# Side-chain replacements in a nanobody against a CobW/HypB/UreG domain protein

The target is a CobW/HypB/UreG nucleotide-binding domain-containing protein from a marine sediment metagenome.

Target sequence: MEIKVLESVLRVNEELAKSNKNFFKKKDIFAINIMSSPGAGKTSLVVESLKRIKEEIKSAVIVGDYTGKIDAERIGKLEIPTLQLETASCHLDANMLSQALKNMDLENINLLFIENVGNLICPAEYKLGVNKNIVILSTPEGSDKPFKYPLMFSISDVLIINKIDLIQSVDFNIEKVKSTVLKLNPKIKIFTMSCKTSEGIDNWTNWIKSELKM

Starting nanobody, numbered sequentially along the chain: QVQLQQSGGGLVQAGGSLRLSCAASGRTSSVHWVGWFRQAPGKEREFVGGIYIKSGFTTYADSVRGRFTISRDDAKATVYLQMNSLKPEDTAVYYCATEDHEESSDDGGDSYIWGQGTQVTVSS

Co-folded model of the target and the binder:
């Protein structure tokens, strides 16, 4: 498969993404962009991650969901600094992120989760300037998403296969998905988990701590 | 809302070529990806290939790779499927589709807005 990018359409966003990257470096913030289809578990992943790490790592959240209120309320119950972006777009872009960063007090914050809009197509085309891009694929979605929507998996640093508690009830082939994704992106890190049962979540949160060198 | 209008198709001899068109109308700014699918009689609809509108990135099913090419014309809001070296096995109704952003997928399946379908018949 080949990836082609229309230079003139995406160049302005890439310049703003570089500015965001410099902001994160200057402030010593590790930023994680979380992308998935709707219902795959983005908010659950953020909540379960924060329950395990918020006492050790000062964290904040940006919610960019299409209608975001419910996601922000769930995260807000953890008493973590949280900002909701309201957008009609199917994605966040670097300008939206830059504006969110200006409207948050991020002093002494070292970990930033960005919950992107629930879409496996649009968000892949807009760099935000984060440290790591995460894609979640849930087992009910089936095995063909990396084949149909390869850009998302090729630009992501991590694949999370979520809802493994359902694996016996759905048509999902973990080995086929891993094989397809590794051909697209040989360096991708892959975790399997269930946010419902907590299986596999510690491997993911330990990886985050390792990336922050804790 | 977006609508997809298909054109092209018809009868062609094996080895021949056809070009299908998929024109978007309505809220065309919401079209970020177009997929082509086909359904032969008595078979399930299958993915043929797709294109990301903004980047131009394409992918193809193995059965058509090297023979079919997907392209776009942004000014006309139209996606094309160029089909070369056609085989009798390519005989099917061809559909274009885009993602339906208004539908929730509580079972994780794809939700699409579909074109009306275009018959392609390849004679031996």
């Amino acid at each position: 498969m080949e990836i082609k990018v229309l230079e003139s359409v995406l160049r302005v966003n890439e310049e703003l993404a570089k500015s965001n990257k410099n902001f994160f470096k200057k402030k010593d913030i590790f930023a994680i962009n979380i992308m998935s289809s709707p219902g795959a578990g983005k908010t659950s992943l953020v909540v379960e991650s924060l329950k395990r790490i918020k006492e050790e790592i000062k964290s904040a959240v940006i919610v960019g969901d299409y209608t975001g209120k419910i996601d922000a309320e769930r995260i807000g119950k953890l008493e973590i600094p949280t900002l909701q972006l309201e957008t009609a777009s199917c994605h966040l872009d670097a300008n939206m992120l830059s504006q969110a960063l200006k409207n948050m007090d991020l002093e002494n914050i070292n970990l930033l989760f960005i919950e992107n809009v629930g879409n496996l197509i649009c968000p892949a085309e807009y760099k935000l300037g984060v440290n790591k891009n995460i894609v979640i694929l849930s087992t009910p979605e089936g095995s063909d998403k990396p084949f149909k929507y390869p850009l998302m998996f090729s630009i992501s640093d991590v694949l999370i296969i979520n809802k493994i508690d359902l694996i016996q009830s759905v048509d999902f082939n973990i080995e086929k998905v891993k094989s397809t994704v590794l051909k697209l992106n040989p360096k991708i890190k892959i975790f399997t988990m269930s946010c419902k049962t907590s299986e596999g979540i510690d491997n993911w949160t330990n990886w985050i701590k390792s990336e922050l060198k804790m | 809302q977006v609508q997809l209008q298909q054109s092209g198709g018809g009868l062609v001899q094996a080895g021949g070529s056809l070009r299908l068109s998929c024109a978007a109308s309505g809220r065309t700014s919401s079209v970020h990806w177009v997929g082509w699918f086909r359904q032969a009689p008595g078979k399930e609809r299958e993915f043929v290939g797709g294109i990301y509108i903004k980047s131009g990135f394409t992918t193809y099913a193995d059965s058509v790779r090297g023979r079919f090419t997907i392209s776009r014309d942004d000014a006309k809001a139209t996606v094309y499927l160029q089909m070369n070296s056609l085989k009798p096995e390519d005989t099917a109704v061809y559909y274009c589709a885009t993602e339906d952003h208004e539908e929730s997928s509580d079972d994780g399946g794809d939700s699409y807005i579909w074109g009306q379908g275009t018959q392609v018949t390849v004679s031996s």

All structures and binding outcomes here are computed predictions, not measurements.

## 1. Thr58Ile + Asp110Asn

Thr58Ile + Asp110Asn is predicted to diminish binding relative to the starting nanobody, our first template. Position 58 in CDR2 has no stable contact either way. In CDR3, Asp110 forms salt bridges with target Lys145 and Lys148. Asn keeps its hydrogen bond to target Tyr149 but loses both bridges, which may outweigh relief from the target's nearby acidic Asp144. Binder Lys54 also loses its hydrogen bond to target Tyr126.

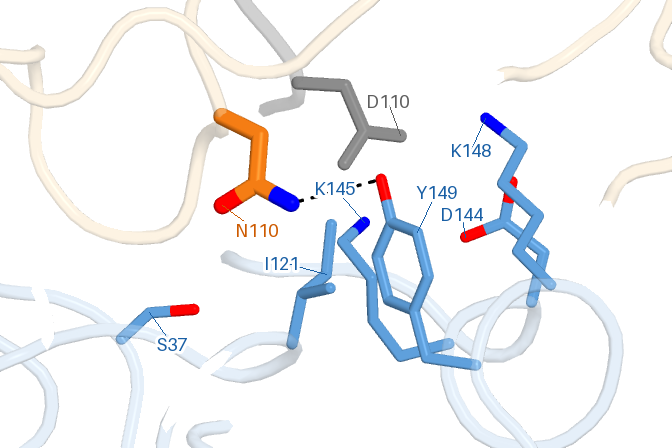
Asp110Asn, with the old side chain gray, the new one orange, and target residues including Asp144, Lys145, Lys148 and Tyr149 blue. Dashes in these pictures mark polar contacts in a single prediction; the text counts only contacts that most of the models share.

## 2. His32Glu + Asp110Ala

This variant is expected to be a much weaker binder. In CDR1, Glu32 rests against target Cys90 and Cys122 as His did, but brings a negative charge near target Glu125. Ala110 gives up both salt bridges and only grazes target Tyr149. Either replacement could be responsible.

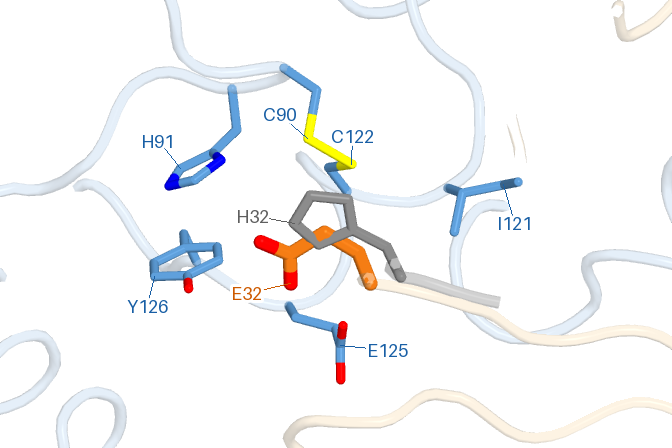
His32Glu beside target Cys90, Cys122 and Glu125.

## 3. Thr58Glu

Thr58Glu is predicted to be neutral, and the template stays unchanged. Neither side chain engages the target steadily. That tolerance hints that Asp110Asn was the costly part of variant 1, although Ile58 is not tested alone.

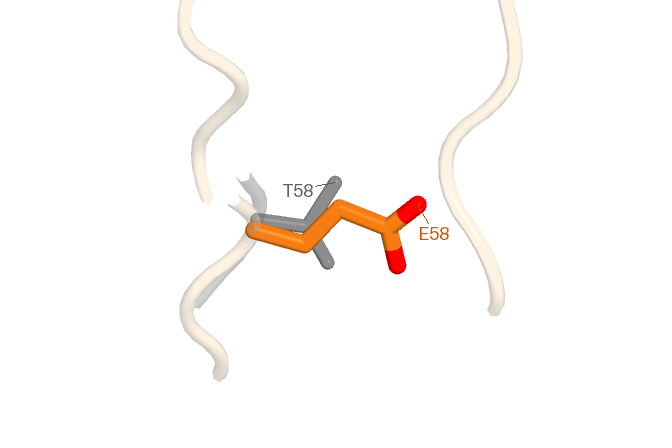
Thr58Glu, with no target residue near enough to draw.

## 4. Gly109Tyr

The predicted effect of Gly109Tyr is negative. Neither residue holds a contact with the target, but the neighboring binder Asp110 loses its hydrogen bond to target Tyr149. The cost may therefore be indirect, through a shift in CDR3.

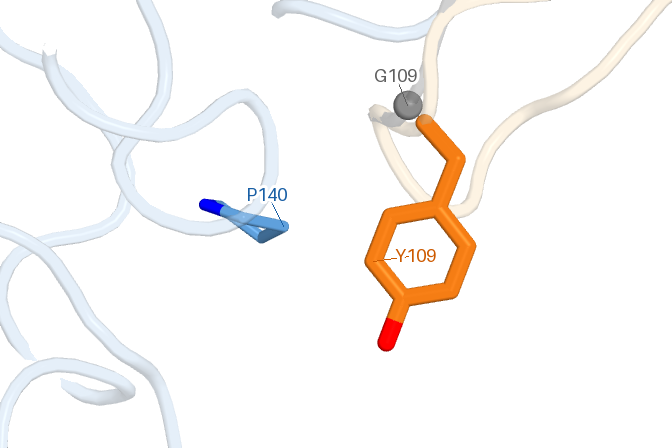
Gly109Tyr near target Pro140.

## 5. Trp33Arg

Trp33Arg is predicted to be severely damaging. The indole of CDR1's Trp33 lies against target Ile121 and Tyr149, and a flexible, charged side chain is probably a poor match for that largely nonpolar surface. The variant cannot be placed reliably on the target, so the contacts of Arg33 are unknown.

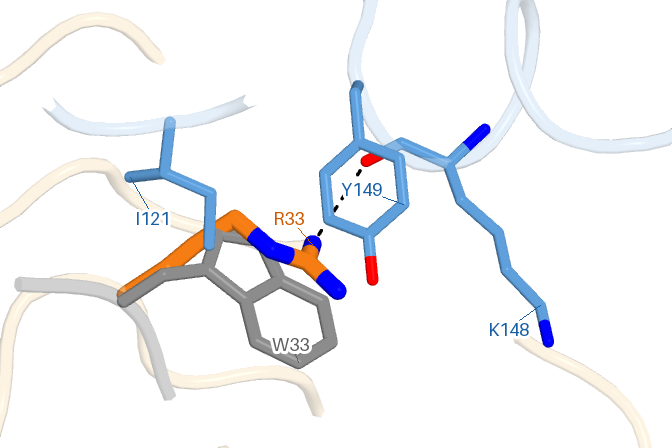
Trp33Arg with target Ile121, Lys148 and Tyr149.

## 6. Lys54Leu

Lys54Leu is predicted to boost binding, and it enters the template. Lys54 in CDR2 touches and hydrogen-bonds to target Tyr126. Leu gives up that bond but nestles among target Leu6, Leu10, Glu125 and Tyr126. Covering this mostly hydrophobic patch seems to be worth more than the polar interaction it replaces.

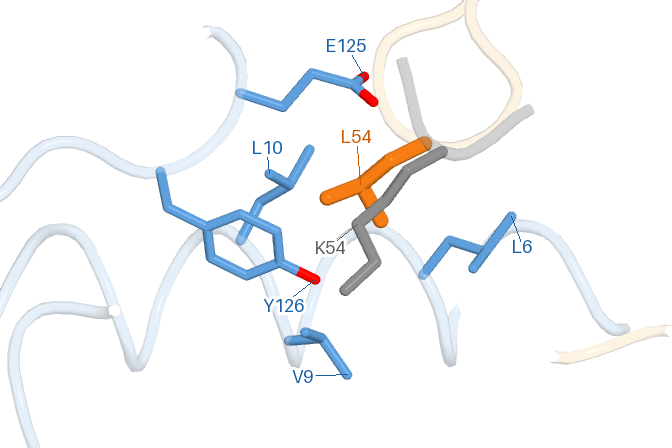
Lys54Leu among target Leu6, Val9, Leu10, Glu125 and Tyr126.

## 7. Leu54Gln + Tyr112Lys

Together, these replacements are predicted to be strongly deleterious. Gln54 still meets target Leu10 and Tyr126 but no longer packs against Leu6 or Glu125. Lys112 trades a hydrogen bond to target Tyr149 for likely repulsion from target Lys148. Binder Asp110 also loses its salt bridge to target Lys145. Poorer packing and mismatched charge may both contribute.

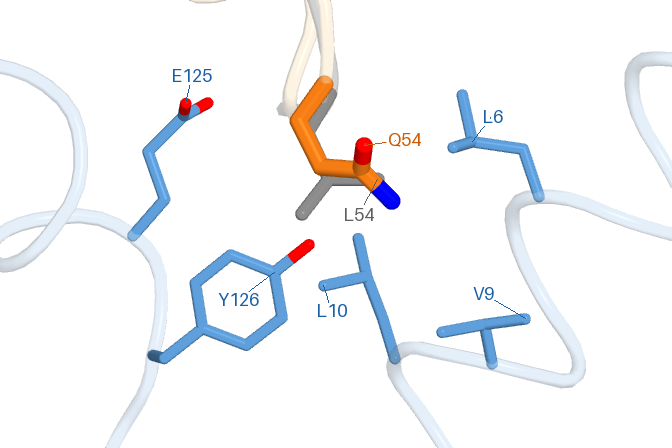
Leu54Gln with target Leu6, Leu10, Glu125 and Tyr126.

## 8. His101Pro + Ser111Val

With His101Pro + Ser111Val, the nanobody is expected to be a stronger binder, and both replacements carry forward. The contacts do not explain why. Pro101 drops the contact His made with target Cys90, and position 111 has no lasting partner before or after. Proline and valine both restrict the backbone and might steady CDR3, but that is conjecture.

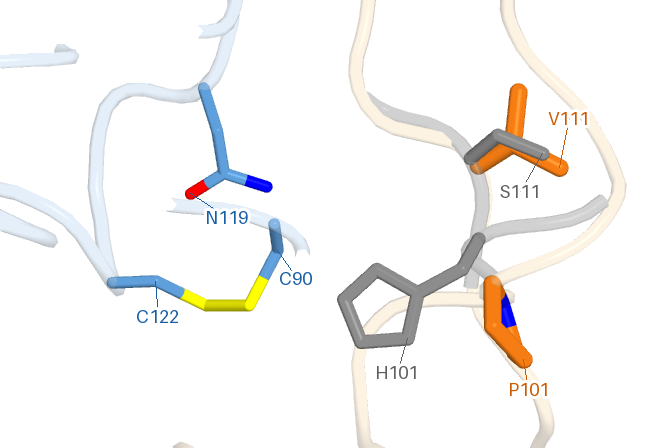
His101Pro + Ser111Val with target Cys90, Asn119 and Cys122.

## 9. Tyr52Gln + Gly109Tyr

This pair is predicted to diminish binding sharply. Tyr52 in CDR2 fits against target Ile121, Glu125, Tyr149 and Leu151, and hydrogen-bonds to the Leu151 backbone. Gln bonds instead to Glu125 and the Ile121 backbone, and loses touch with Tyr149. Tyr109 finds no stable partner, while binder Gly108 loses its backbone hydrogen bond to target Lys145. Since Gly109Tyr was already unfavorable alone, the missing ring at 52 may be only part of the cost.

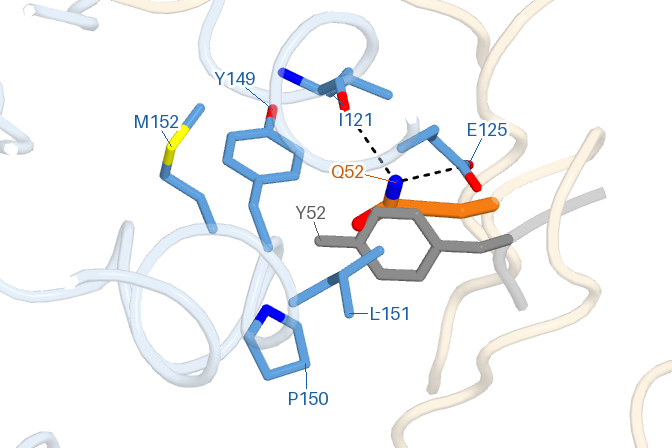
Tyr52Gln among target Ile121, Glu125, Tyr149 and Leu151.

## 10. Tyr52Asn + Leu54Val

A weaker binder is expected from Tyr52Asn + Leu54Val. Asn52 hydrogen-bonds to target Glu125 and touches Leu151, but lets go of Ile121 and Tyr149. Val54 keeps target Leu10 and Glu125 while losing Leu6 and Tyr126. Both side chains are shorter than those they replace and probably leave their sites underfilled.

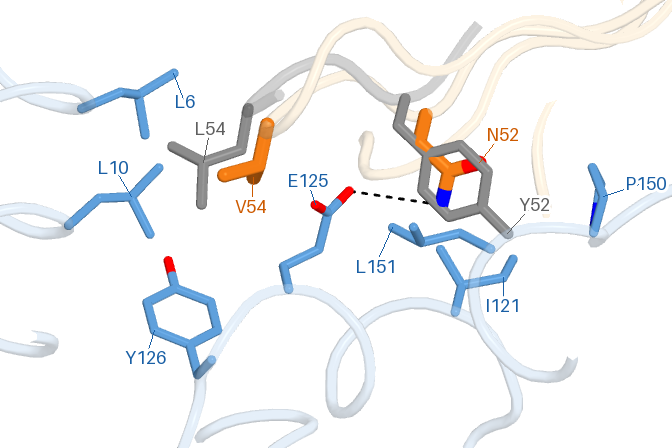
Tyr52Asn + Leu54Val with target Leu6, Leu10, Ile121, Glu125, Tyr126 and Leu151.

## 11. Gly109Arg + Tyr112Phe

This combination is predicted to be advantageous and becomes the template. Where Gly109 only brushed target Lys145, Arg hydrogen-bonds to the backbone of target Pro140. Phe112 lacks the hydroxyl with which Tyr bonded to target Lys148 and Tyr149, and touches them only lightly. The new anchor may outweigh those losses, though neither replacement is made on its own.

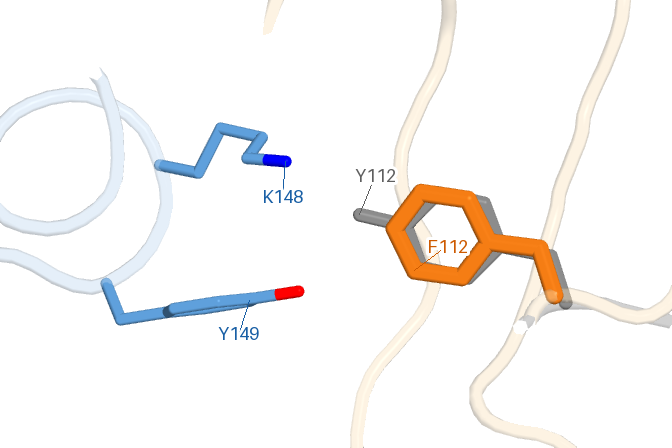
Tyr112Phe next to target Lys148 and Tyr149.

## 12. Tyr52Arg + Thr59Ile

The predicted effect of Tyr52Arg + Thr59Ile is strongly negative. In the template, Tyr52 occupies the site around target Ile121 and Leu151, and Thr59 leans on target Pro150. The variant has no trustworthy binding pose, so new contacts cannot be read. Losing the aromatic ring is a plausible cause, but Ile59 may share the blame.

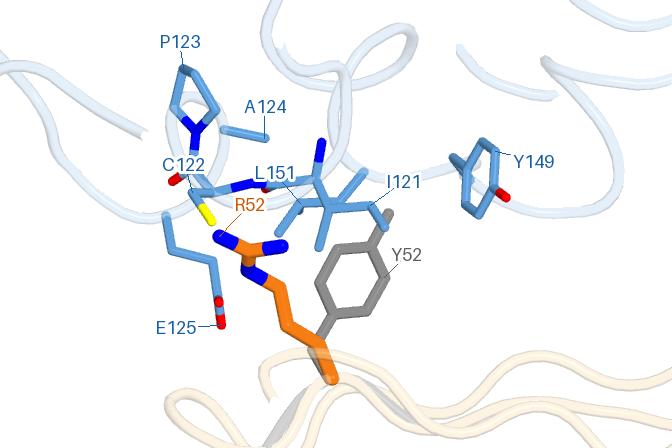
Tyr52Arg laid onto the earlier design's pose, with target Ile121, Glu125, Tyr149 and Leu151.

## 13. Leu54Asn + Gly108His

Leu54Asn + Gly108His is predicted to be highly damaging. The polar Asn54 merely skims the patch that Leu covered. His108 gains contact with target Pro140, but the backbone bond from position 108 to target Lys145 disappears, as does the bond from binder Arg109 to Pro140. A regained salt bridge between binder Asp110 and target Lys145 apparently cannot compensate.

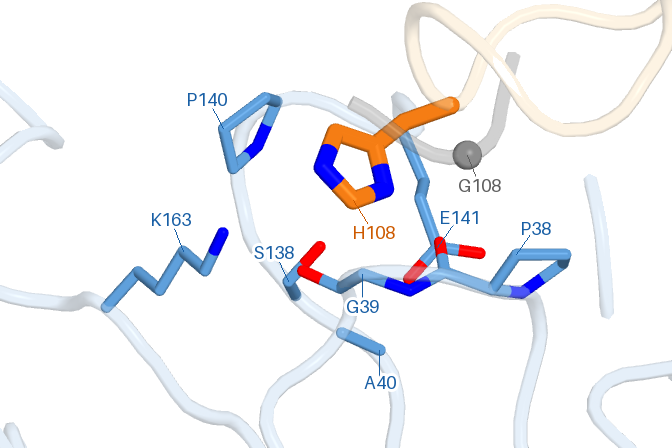
Gly108His near target Ser138, Pro140 and Glu141.

## 14. Arg109Pro

Arg109Pro alone is expected to give a far weaker binder. Proline cannot donate a hydrogen bond to the target Pro140 backbone and makes only glancing contact with Pro140 and Glu141. Binder Glu99 also loses its bond to target Asn119, while binder Asp107 and Asp110 gain salt bridges to target Lys163 and Lys145, respectively. The result supports a role for the Arg109 anchor, although proline may also distort the loop.

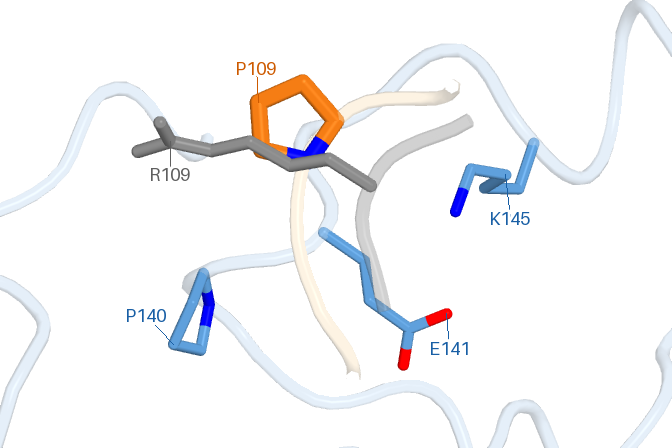
Arg109Pro beside target Pro140, Glu141 and Lys145.

## 15. Tyr52Arg + Asp107Asn

These two replacements are predicted to diminish binding greatly. Arg52 forms a salt bridge with target Glu125 and bonds to the backbones of Leu120 and Ile121, but loses the Tyr149 contact and the Leu151 backbone bond. Position 107 stays at the fringe of the interface, and binder Arg109 loses its bond to target Pro140. As with Gln and Asn, new polar contacts at 52 do not appear to make up for the tyrosine, though Asn107 may also play a part.

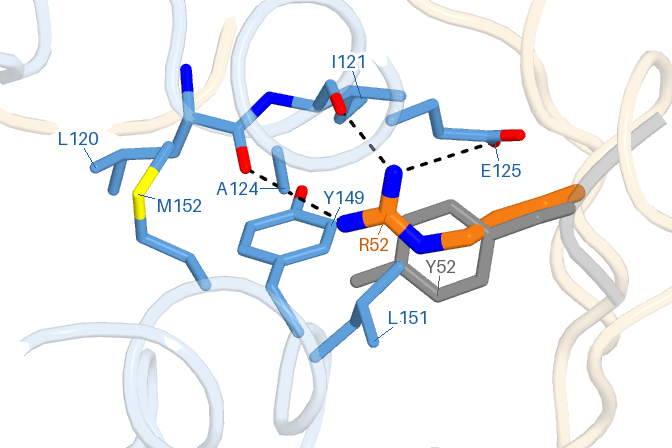
Tyr52Arg among target Leu120, Ile121, Glu125, Tyr149 and Leu151.

## What the predictions favor

The best design overall is variant 11, which carries Lys54Leu + His101Pro + Gly109Arg + Ser111Val + Tyr112Phe. It is expected to be a much stronger binder than the starting nanobody, and its interface is modelled with confidence.

Final sequence: QVQLQQSGGGLVQAGGSLRLSCAASGRTSSVHWVGWFRQAPGKEREFVGGIYILSGFTTYADSVRGRFTISRDDAKATVYLQMNSLKPEDTAVYYCATEDPEESSDDGRDVFIWGQGTQVTVSS

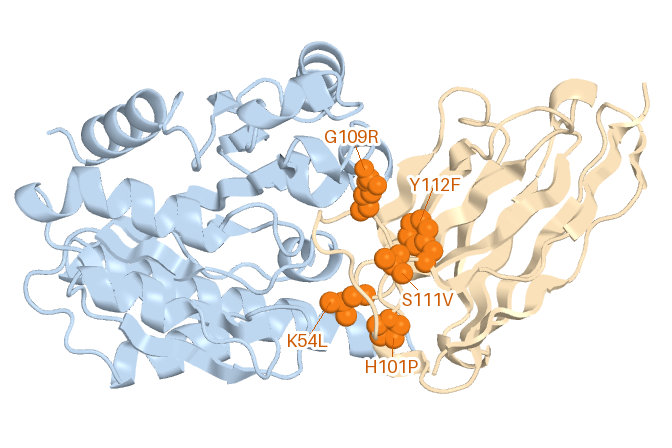
The whole final complex, with the target pale blue, the binder pale orange, and side chains that differ from the start as orange spheres.

The predictions favor an aromatic core, with binder Trp33 and Tyr52 covering target Ile121 and Tyr149, and Tyr52 also bonding to the target Leu151 backbone. Beside it, binder position 54 does best with a hydrophobic side chain long enough to span target Leu6, Leu10 and Tyr126, as leucine does.

In CDR3 they favor specific polar contacts: Arg109 reaching the target Pro140 backbone, and an acidic Asp110 meeting target Lys148 and Tyr149. Gly108, whose backbone bonds to target Lys145, looks worth keeping, as does the pair Pro101 and Val111. Binder position 58 tolerates glutamate, and position 112 can do without its hydroxyl when Arg109 is present.

The clearest things to avoid in the binder are Arg at 33 and Tyr or Pro at 109, each predicted to be deleterious alone. Paired replacements also argue, less directly, against removing the ring at 52, using smaller or polar residues at 54, neutralizing Asp110, and placing like charges beside target Glu125 or Lys148.